Biochemist: The target is a DUF1772-domain-containing protein from Dacrymycetaceae, and the binder is a 71-residue minibinder.
Target sequence: MSSNDTFNKLITVLAVSGSAYLAGFTSSITFLTVPILPLSGPRLATRQWAGVYDRGSRLGPPMGLVFLSLFAYAAWANGVLERSPKGVTLAVAGLCAAANMPWILMAMLPTNSELLALAAEPEPKEGGRVGEKDEKRKREEVDRLISKWGWLNAVRSVGLTLGALIGGAAAVELL
Starting binder sequence: MDFKEAYEISVALLDFMAEKVDKSGNPKNSKKVKKLVKILKLILKIFVIFYMAYQPKQEKLLKKVKKRYGF

In silico complex, binder last:
Amino acid sequence: MSSNDTFNKLITVLAVSGSAYLAGFTSSITFLTVPILPLSGPRLATRQWAGVYDRGSRLGPPMGLVFLSLFAYAAWANGVLERSPKGVTLAVAGLCAAANMPWILMAMLPTNSELLALAAEPEPKEGGRVGEKDEKRKREEVDRLISKWGWLNAVRSVGLTLGALIGGAAAVELL
Amino acid sequence: MDFKEAYEISVALLDFMAEKVDKSGNPKNSKKVKKLVKILKLILKIFVIFYMAYQPKQEKLLKKVKKRYGF
């Protein structure tokens, strides 16, 4: 096995396993983390969300760029130009994984800004009273936005999951 | 990973792919891959441009939250 052949296989492994890892990471946020946030008061829930955003944004969006390139290389290395089923399937997997990029720009960034703005709001002053109607409205607004964000993130995770499953099937030649 | 580092790594891999195809000696495939690499680089660049346009607002808000609450 030549060093070029080993490199091509390594890139294919990185594309598939990296996409699977990020799919698990992003889906766990929707299915484990997001449902827990409303258990706290609305202001704390948005601050906790901001903490999740801070850590997640250091990984998710940068890796999207890398996966597009990894899958493009993997598809080429496995014969996409010759219409090899393996190469074509890896290209399809790459498109599924890369679909999160326009989804982030179109849907998630605006919602991120709304939630960050809520998280940045000052606390009610100590000793002051906050009306029940105002607190109910805050509760409802926060819950709606966190739920919306969770749904938007679930859509993102589906693309990564499909990329991993389709890419993995291609890598072991099930398709 | 720094967002710009991810962009640079991605571009480097695409350029490496184009170089490998050039050395293969198939002019038709080399032309196809070079065009595909240009399109992919444009897609990456567009994503970076729009994502970074949002970043100053989001970073300002995030820094305010982190400073106030210590995370």
């Amino acid at each position: 096995m030549s060093s070029n052949d080993t490199f091509n296989k390594l890139i294919t492994v990185l594309a598939v396993s990296g996409s699977a890892y990020l799919a698990g990471f992003t889906s766990s946020i929707t299915f484990l983390t997001v449902p827990i946030l409303p258990l706290s008061g609305p202001r704390l829930a948005t601050r906790q969300w901001a903490g999740v955003y801070d850590r997640g944004s250091r990984l998710g969006p940068p890796m999207g760029l890398v996966f597009l390139s990894l899958f493009a290389y993997a598809a080429w290395a496995n014969g996409v130009l010759e219409r090899s089923p393996k190469g074509v399937t890896l290209a399809v997997a790459g498109l599924c994984a890369a679909a999160n990029m326009p989804w982030i720009l179109m849907a998630m960034l605006p919602t991120n800004s709304e939630l960050l703005a809520l998280a940045a709001e000052p606390e009610p002053k100590e000793g002051g009273r906050v009306g029940e109607k105002d607190e109910k409205r805050k509760r409802e607004e926060v819950d709606r936005l966190i739920s919306k964000w969770g749904w938007l993130n679930a859509v993102r995770s589906v693309g990564l999951t499909l990329g991993a499953l389709i890419g993995g099937a291609a890598a072991v030649e099930l398709l | 990973m720094d967002f710009k580092e991810a962009y640079e790594i991605s571009v480097a891999l695409l350029d490496f792919m184009a170089e490998k195809v050039d050395k293969s000696g198939n002019p038709k495939n080399s032309k196809k891959v070079k065009k595909l690499v240009k399109i992919l680089k444009l897609i990456l660049k567009i994503f970076v441009i729009f994502y970074m346009a949002y970043q100053p607002k989001q970073e300002k808000l995030l820094k305010k939250v982190k400073k106030r609450y210590g995370f």
All the structures and effects we discuss are computed by a model, and no experiment has confirmed them.

Biochemist: Take L62→D first. L62 sits on the binder's second helix and packs against the target's Y53, D54 and L116. Is binding to the target worse or better with this mutation?

Structural biologist: Worse, and by a large margin, in the predictions. The new D62 lies against the target's D54, and the contacts with Y53 and L116 are gone. The likely reason is charge: an acid replaces a greasy side chain and faces another acid. The starting sequence remains the working design.

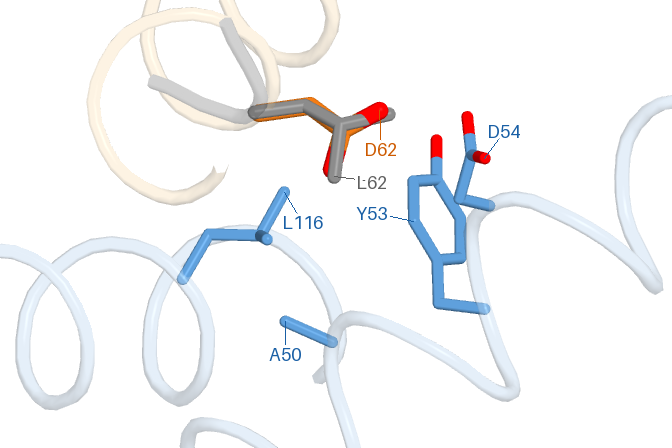
Close-up of L62→D, with the old side chain in gray, the new one in orange and the target's A50, Y53, D54 and L116 in blue. The close-ups each come from a single predicted structure, whose polar contacts are dashed; a bond that most other predictions lack is treated as absent in the text.

Biochemist: Next is a double variant, A6→G/Y51→F. On helix 1, A6 rests on the target's P62; on helix 2, Y51 packs on P61, I104 and L109. Any binding penalty from the pair?

Structural biologist: Yes, a large predicted one. G6 keeps only faint contact with P62, L65 and V66, while F51 touches I104 and L105 but no longer P61 or L109. Both changes remove something, a methyl at 6 and a hydroxyl at 51, and this variant can't say which matters more. The working design stays put.

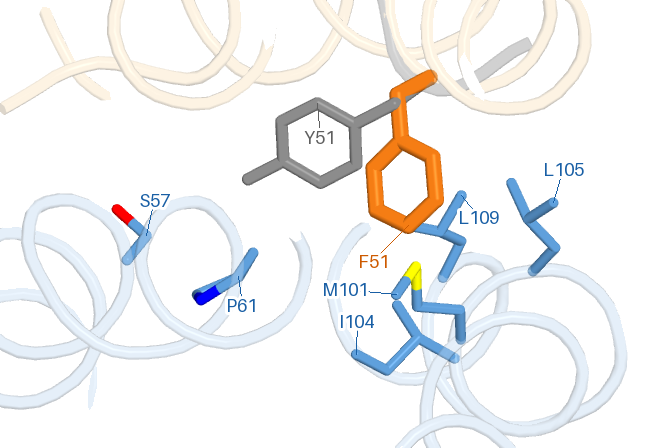
Close-up of Y51→F with the target's S57, P61, M101, I104, L105 and L109.

Biochemist: L13 is on helix 1, packed against the target's S69, L70 and Y73. Does L13→I improve binding to the target?

Structural biologist: No, it's predicted to be roughly neutral. I13 still covers S69 and L70 but gives up Y73. Isoleucine is as large and as greasy as leucine, which probably explains why so little changes. The mutation isn't carried forward.

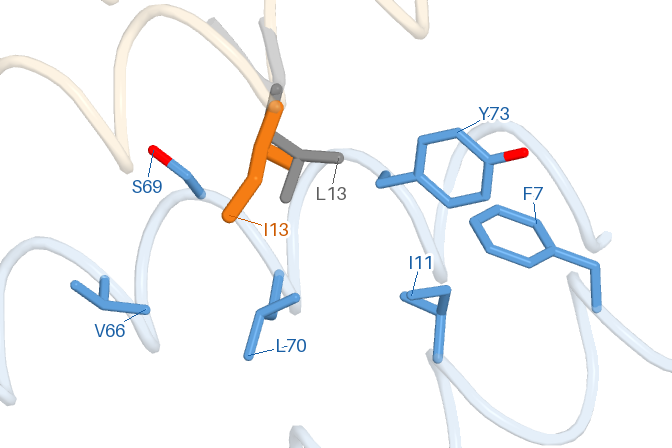
Close-up of L13→I with the target's F7, I11, V66, S69, L70 and Y73.

Biochemist: Now the end of helix 2, with R68→I/Y69→E. R68's side chain hydrogen-bonds to the backbone of the target's A120 and E121; Y69 hydrogen-bonds to R47 and E123 and also packs on R47. I'm curious whether this variant leaves the target bound more firmly than the working design does.

Structural biologist: No, just as firmly, according to the model. I68 packs on R47 and A120, and E69 stays against R47, though the listed hydrogen bonds disappear. An acid beside the target's arginine may offset part of that loss. The working design is still the starting sequence.

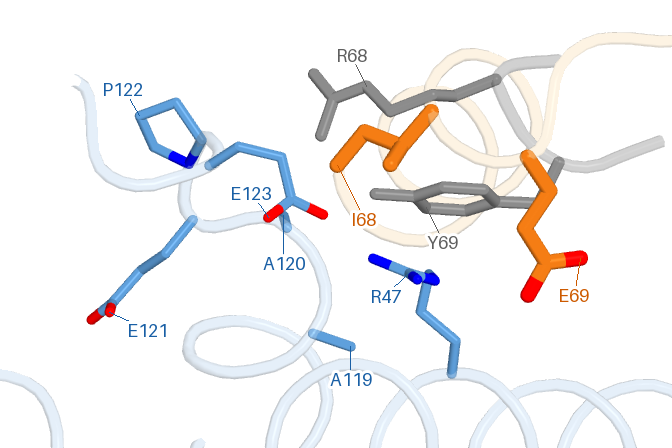
Close-up of R68→I/Y69→E with the target's R47, A119, A120, E121, P122 and E123.

Biochemist: Back on helix 1, consider F3→L/S10→E. F3 packs on the target's P61, P62 and L65. S10 hydrogen-bonds through its side chain to the backbone of L65 and V66, and through its own backbone to S69. Does this variant retain less affinity for the target than the working design?

Structural biologist: Yes, it's predicted to retain far less. The model doesn't place either new side chain reliably, so there are no new contacts to interpret. A bulky, charged glutamate where a small serine fitted beside L65 and V66 is a plausible culprit, but F3→L came with it and the two can't be separated. Neither is kept.

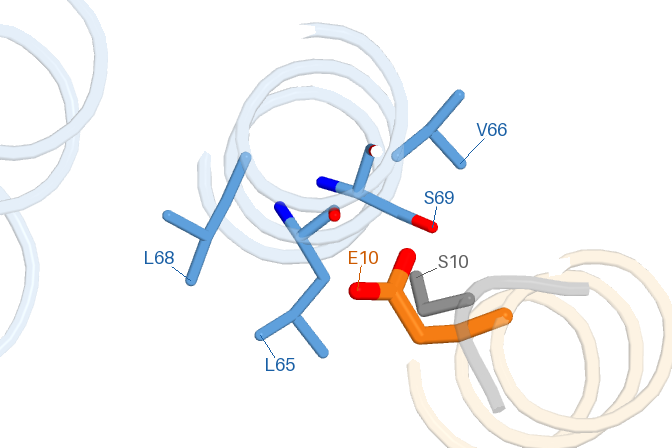
Close-up of S10→E with the target's L65, V66, L68 and S69.

Biochemist: F47, midway along helix 2, packs on the target's L65, M101, I104 and L105. In the computational model, does F47→V tighten or loosen the complex?

Structural biologist: It loosens the complex, and severely. V47 only grazes L65 and M101 and no longer reaches I104 or L105. Valine is probably too small to fill the space the phenylalanine occupied among those greasy residues. F47 stays in the working design.

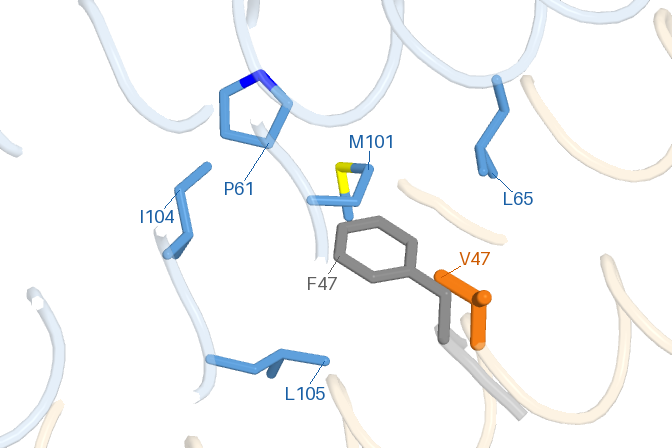
Close-up of F47→V with the target's P61, L65, M101, I104 and L105.

Biochemist: Further along helix 2, Y54 packs on the target's L109, and R68 makes those hydrogen bonds to the backbone of A120 and E121. Is binding worse or better with Y54→V/R68→N?

Structural biologist: Worse, the model predicts. V54 still meets L109, but N68 has no lasting contact with the target. Both side chains have been shortened, so lost reach is a fair guess, with the blame unassigned between them. The variant is set aside.

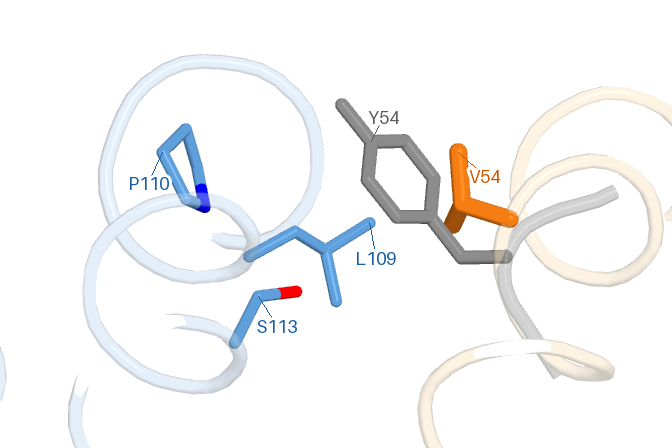
Close-up of Y54→V with the target's L109, P110 and S113.

Biochemist: A6→M/V21→Y enlarges two helix 1 side chains. A6 sits on the target's P62, and V21 packs on W76. Any binding penalty?

Structural biologist: Yes, a heavy one by prediction. Yet M6 touches both P62 and V66, and Y21 still packs on W76, so the contacts alone don't explain the result. Crowding from the added bulk is possible, at either site or both. The working design doesn't change.

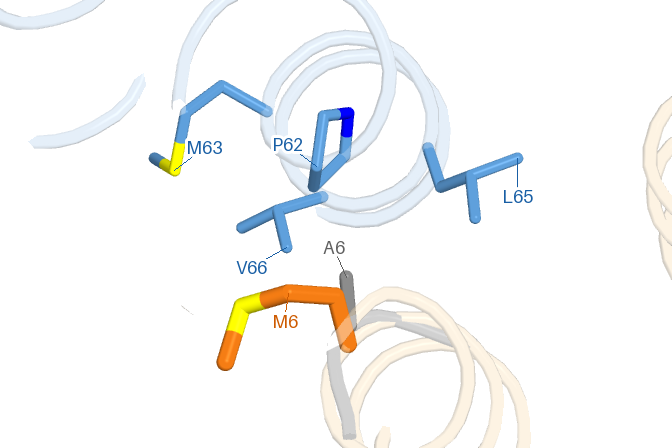
Close-up of A6→M with the target's P62, M63, L65 and V66.

Biochemist: What about V21→A on its own, at that same spot against the target's W76? Does it improve binding to the target?

Structural biologist: Yes, the predictions favor it. A21 still packs on W76, and the binder's V33, on helix 2, now reaches that tryptophan too. The smaller side chain may leave room for both helices to share W76. V21→A is carried forward, so the working design now has A21.

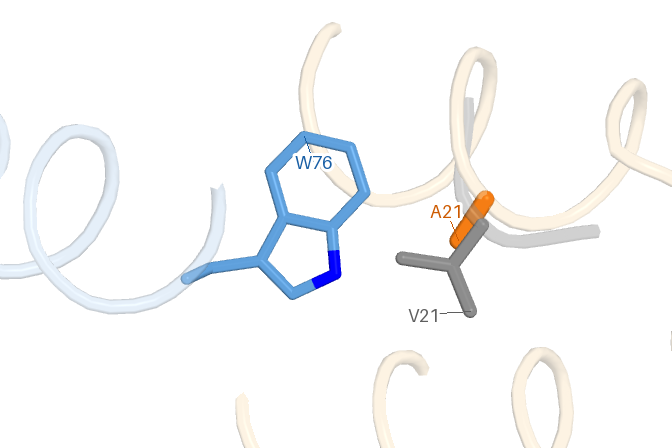
Close-up of V21→A with the target's W76.

Biochemist: With A21 in place, try A6→G alone. A6 still rests on the target's P62. Does this variant leave the target bound more firmly than the working design does?

Structural biologist: No, just as firmly in the model. G6 has only slight contact with P62, L65 and V66, but the binder's M1 now packs on P62 and I9 on V66. Those neighbors may make up for the lost methyl. A6 stays for now.

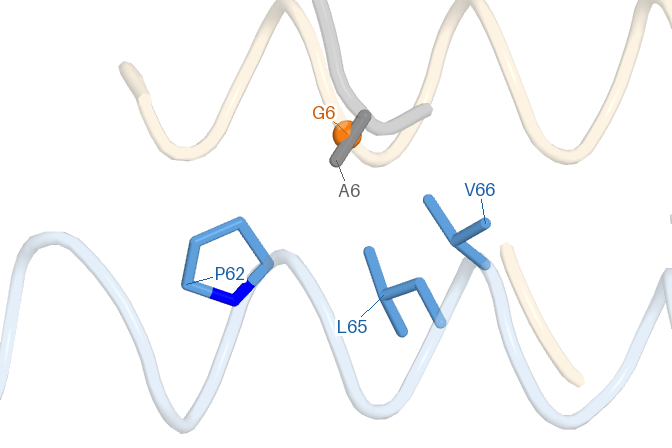
Close-up of A6→G with the target's P62, L65 and V66.

Biochemist: L14→Q/V65→W touches both helices. L14 packs on the target's S69, and V65, near the end of helix 2, packs on A119 and A120. Does this variant retain less affinity than the working design?

Structural biologist: Yes, it's predicted to retain less. That's despite new contacts: Q14 hydrogen-bonds to S69, while W65 hydrogen-bonds to the backbone of R47 and packs on R47, A50, G51 and A119. The contact list doesn't account for the loss, and the two mutations can't be told apart. Neither is adopted.

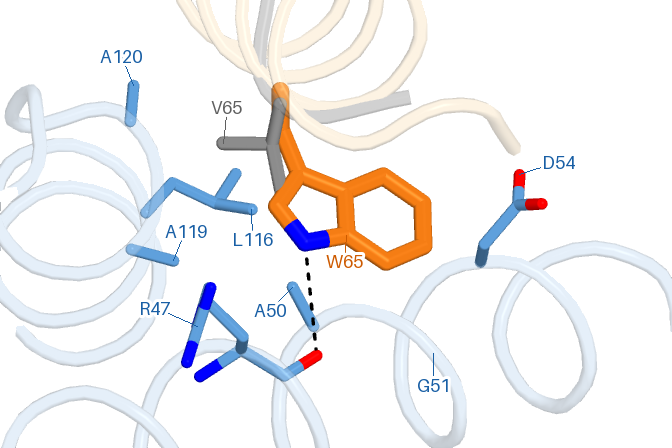
Close-up of V65→W with the target's R47, A50, G51, D54, L116, A119 and A120.

Biochemist: Keep V65→W but pair it with L13→Q. L13 packs on the target's S69, L70 and Y73; V65 is still on A119 and A120. Does this tighten or loosen the modelled complex?

Structural biologist: It loosens the complex. Q13 hydrogen-bonds to S69 and packs on S69 and L70 but leaves Y73, and W65 spreads over R47, A50, G51, A119 and A120. A polar glutamine among greasy neighbors may cost something, though V65→W is an equally open suspect. The working design keeps L13 and V65.

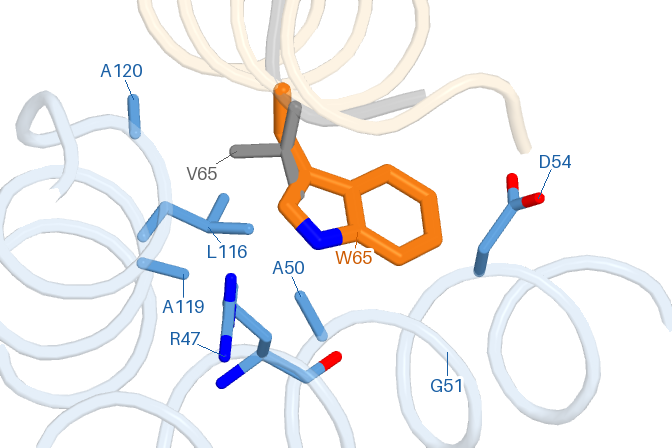
Close-up of V65→W, here alongside L13→Q, with the target's R47, A50, G51, D54, L116, A119 and A120.

Biochemist: Then F3→M/Y51→F. F3 packs on the target's P61, P62 and L65, and Y51 on P61, I104, L105 and L109. Is binding worse or better?

Structural biologist: Neither; it's predicted to be essentially unchanged. M3 covers the same three residues as F3, and F51 keeps P61, I104 and L109. Both replacements are large and greasy, which may be why contact largely survives. The pair isn't carried forward.

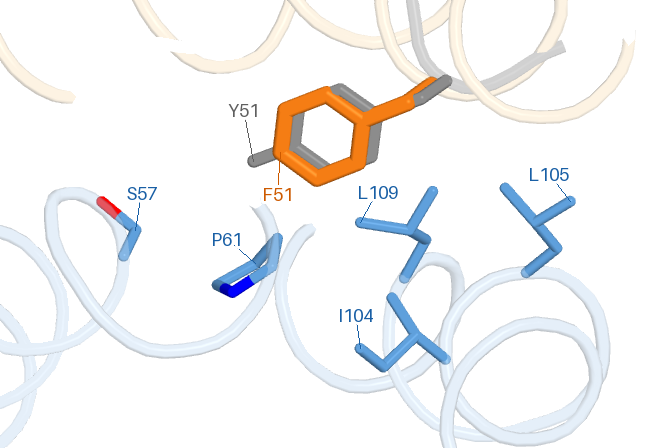
Close-up of Y51→F, here alongside F3→M, with the target's S57, P61, I104, L105 and L109.

Biochemist: A6→G/L13→I combines two mutations we've met singly. A6 is on the target's P62, and L13 is on S69, L70 and Y73. Any binding penalty from the combination?

Structural biologist: None; it's a predicted bonus. G6 again makes only light contact and I13 keeps S69 and L70, while the binder's M1 packs on P62, I9 on V66, and N29 hydrogen-bonds to E82. Most of those gains also appeared with A6→G alone, which was neutral, so the contacts don't fully explain the benefit. Credit goes to the pair, and the working design now carries G6, I13 and A21.

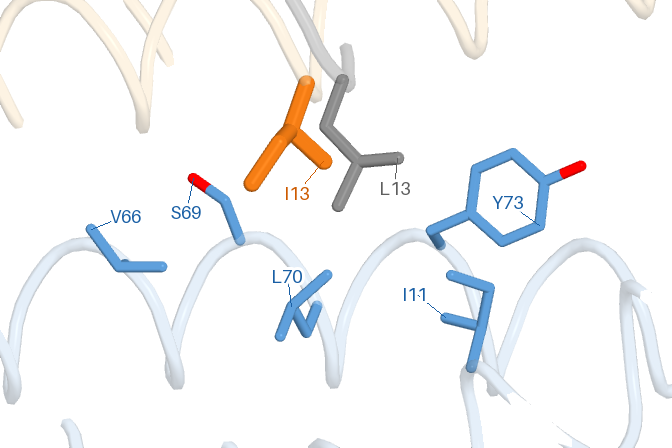
Close-up of L13→I, here alongside A6→G, with the target's I11, V66, S69, L70 and Y73.

Biochemist: On that background, consider M1→F/Y51→F. M1, in the loop before helix 1, packs on the target's P62 and M63 and shares a backbone-to-backbone hydrogen bond with R58. Y51 packs on P61, I104 and L109. Does this improve binding to the target?

Structural biologist: No, the model makes it worse. F1 still packs on P62 and M63 but loses the hydrogen bond with R58, and F51 keeps all three of its partners. The missing hydrogen bond may contribute, but the effects of the two mutations are mixed. Both are dropped.

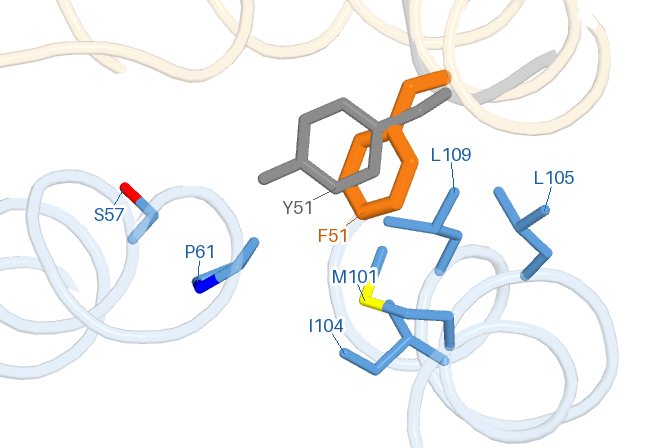
Close-up of Y51→F, here alongside M1→F, with the target's S57, P61, M101, I104, L105 and L109.

Biochemist: And Y51→F by itself, with the tyrosine still on the target's P61, I104 and L109? Does it leave the target bound more firmly than the working design does?

Structural biologist: No, less firmly, by prediction. F51 holds I104 and L109 but loses P61. The only chemical difference is the hydroxyl, so tyrosine's polar edge seems to help here, though no hydrogen bond from it is listed. Y51 stays.

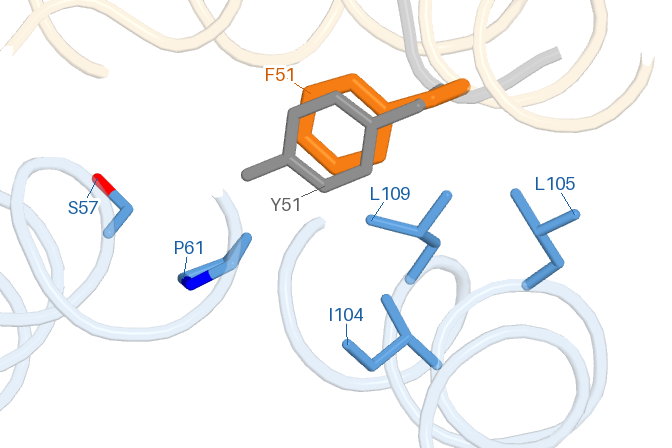
Close-up of Y51→F as a single mutation, with the target's S57, P61, I104, L105 and L109.

Biochemist: So which design comes out best overall?

Structural biologist: The one with A6→G, L13→I and V21→A, which is predicted to bind far better than the starting sequence.
Final binder sequence: MDFKEGYEISVAILDFMAEKADKSGNPKNSKKVKKLVKILKLILKIFVIFYMAYQPKQEKLLKKVKKRYGF

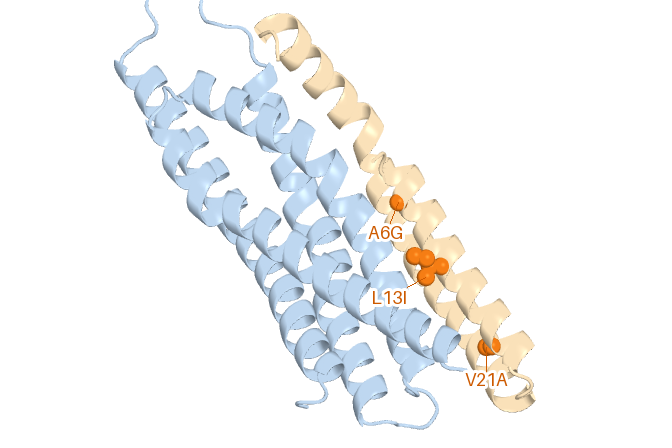
The whole final complex, with the target in pale blue, the binder in pale orange and the side chains that differ from the start as orange spheres.

Biochemist: What does this target want from a binder, then?

Structural biologist: The predictions favor a greasy core on helix 2. Position 47 wants a large aromatic to fill the pocket formed by the target's L65, M101, I104 and L105; valine is too small. Position 62 wants a greasy side chain and no acid, because D54 is next to it. K66, which pairs with D54, shows the charge that suits that spot.

Position 51 favors tyrosine. Phenylalanine costs binding when tested alone, though alongside F3→M it looks neutral, so the preference may depend on context.

On helix 1, small is better where the helix runs close to the target. Alanine beats valine at 21 against W76, and glycine is tolerated at 6. Enlarging both positions together is strongly disfavored. Position 13 accepts leucine or isoleucine, and isoleucine is favored together with G6; glutamine there has only been seen in a weaker pair.

Some lessons stay tentative. Serine at 10 is the safer choice, since glutamate appears only in a badly weakened pair. Tryptophan at 65 gains contacts, yet both variants carrying it are predicted to be weaker, each with a glutamine on helix 1. At the end of helix 2, positions 68 and 69 seem more forgiving, since losing their hydrogen bonds in R68→I/Y69→E changes little. More contacts, in short, don't guarantee a better prediction; fit and charge matter as well.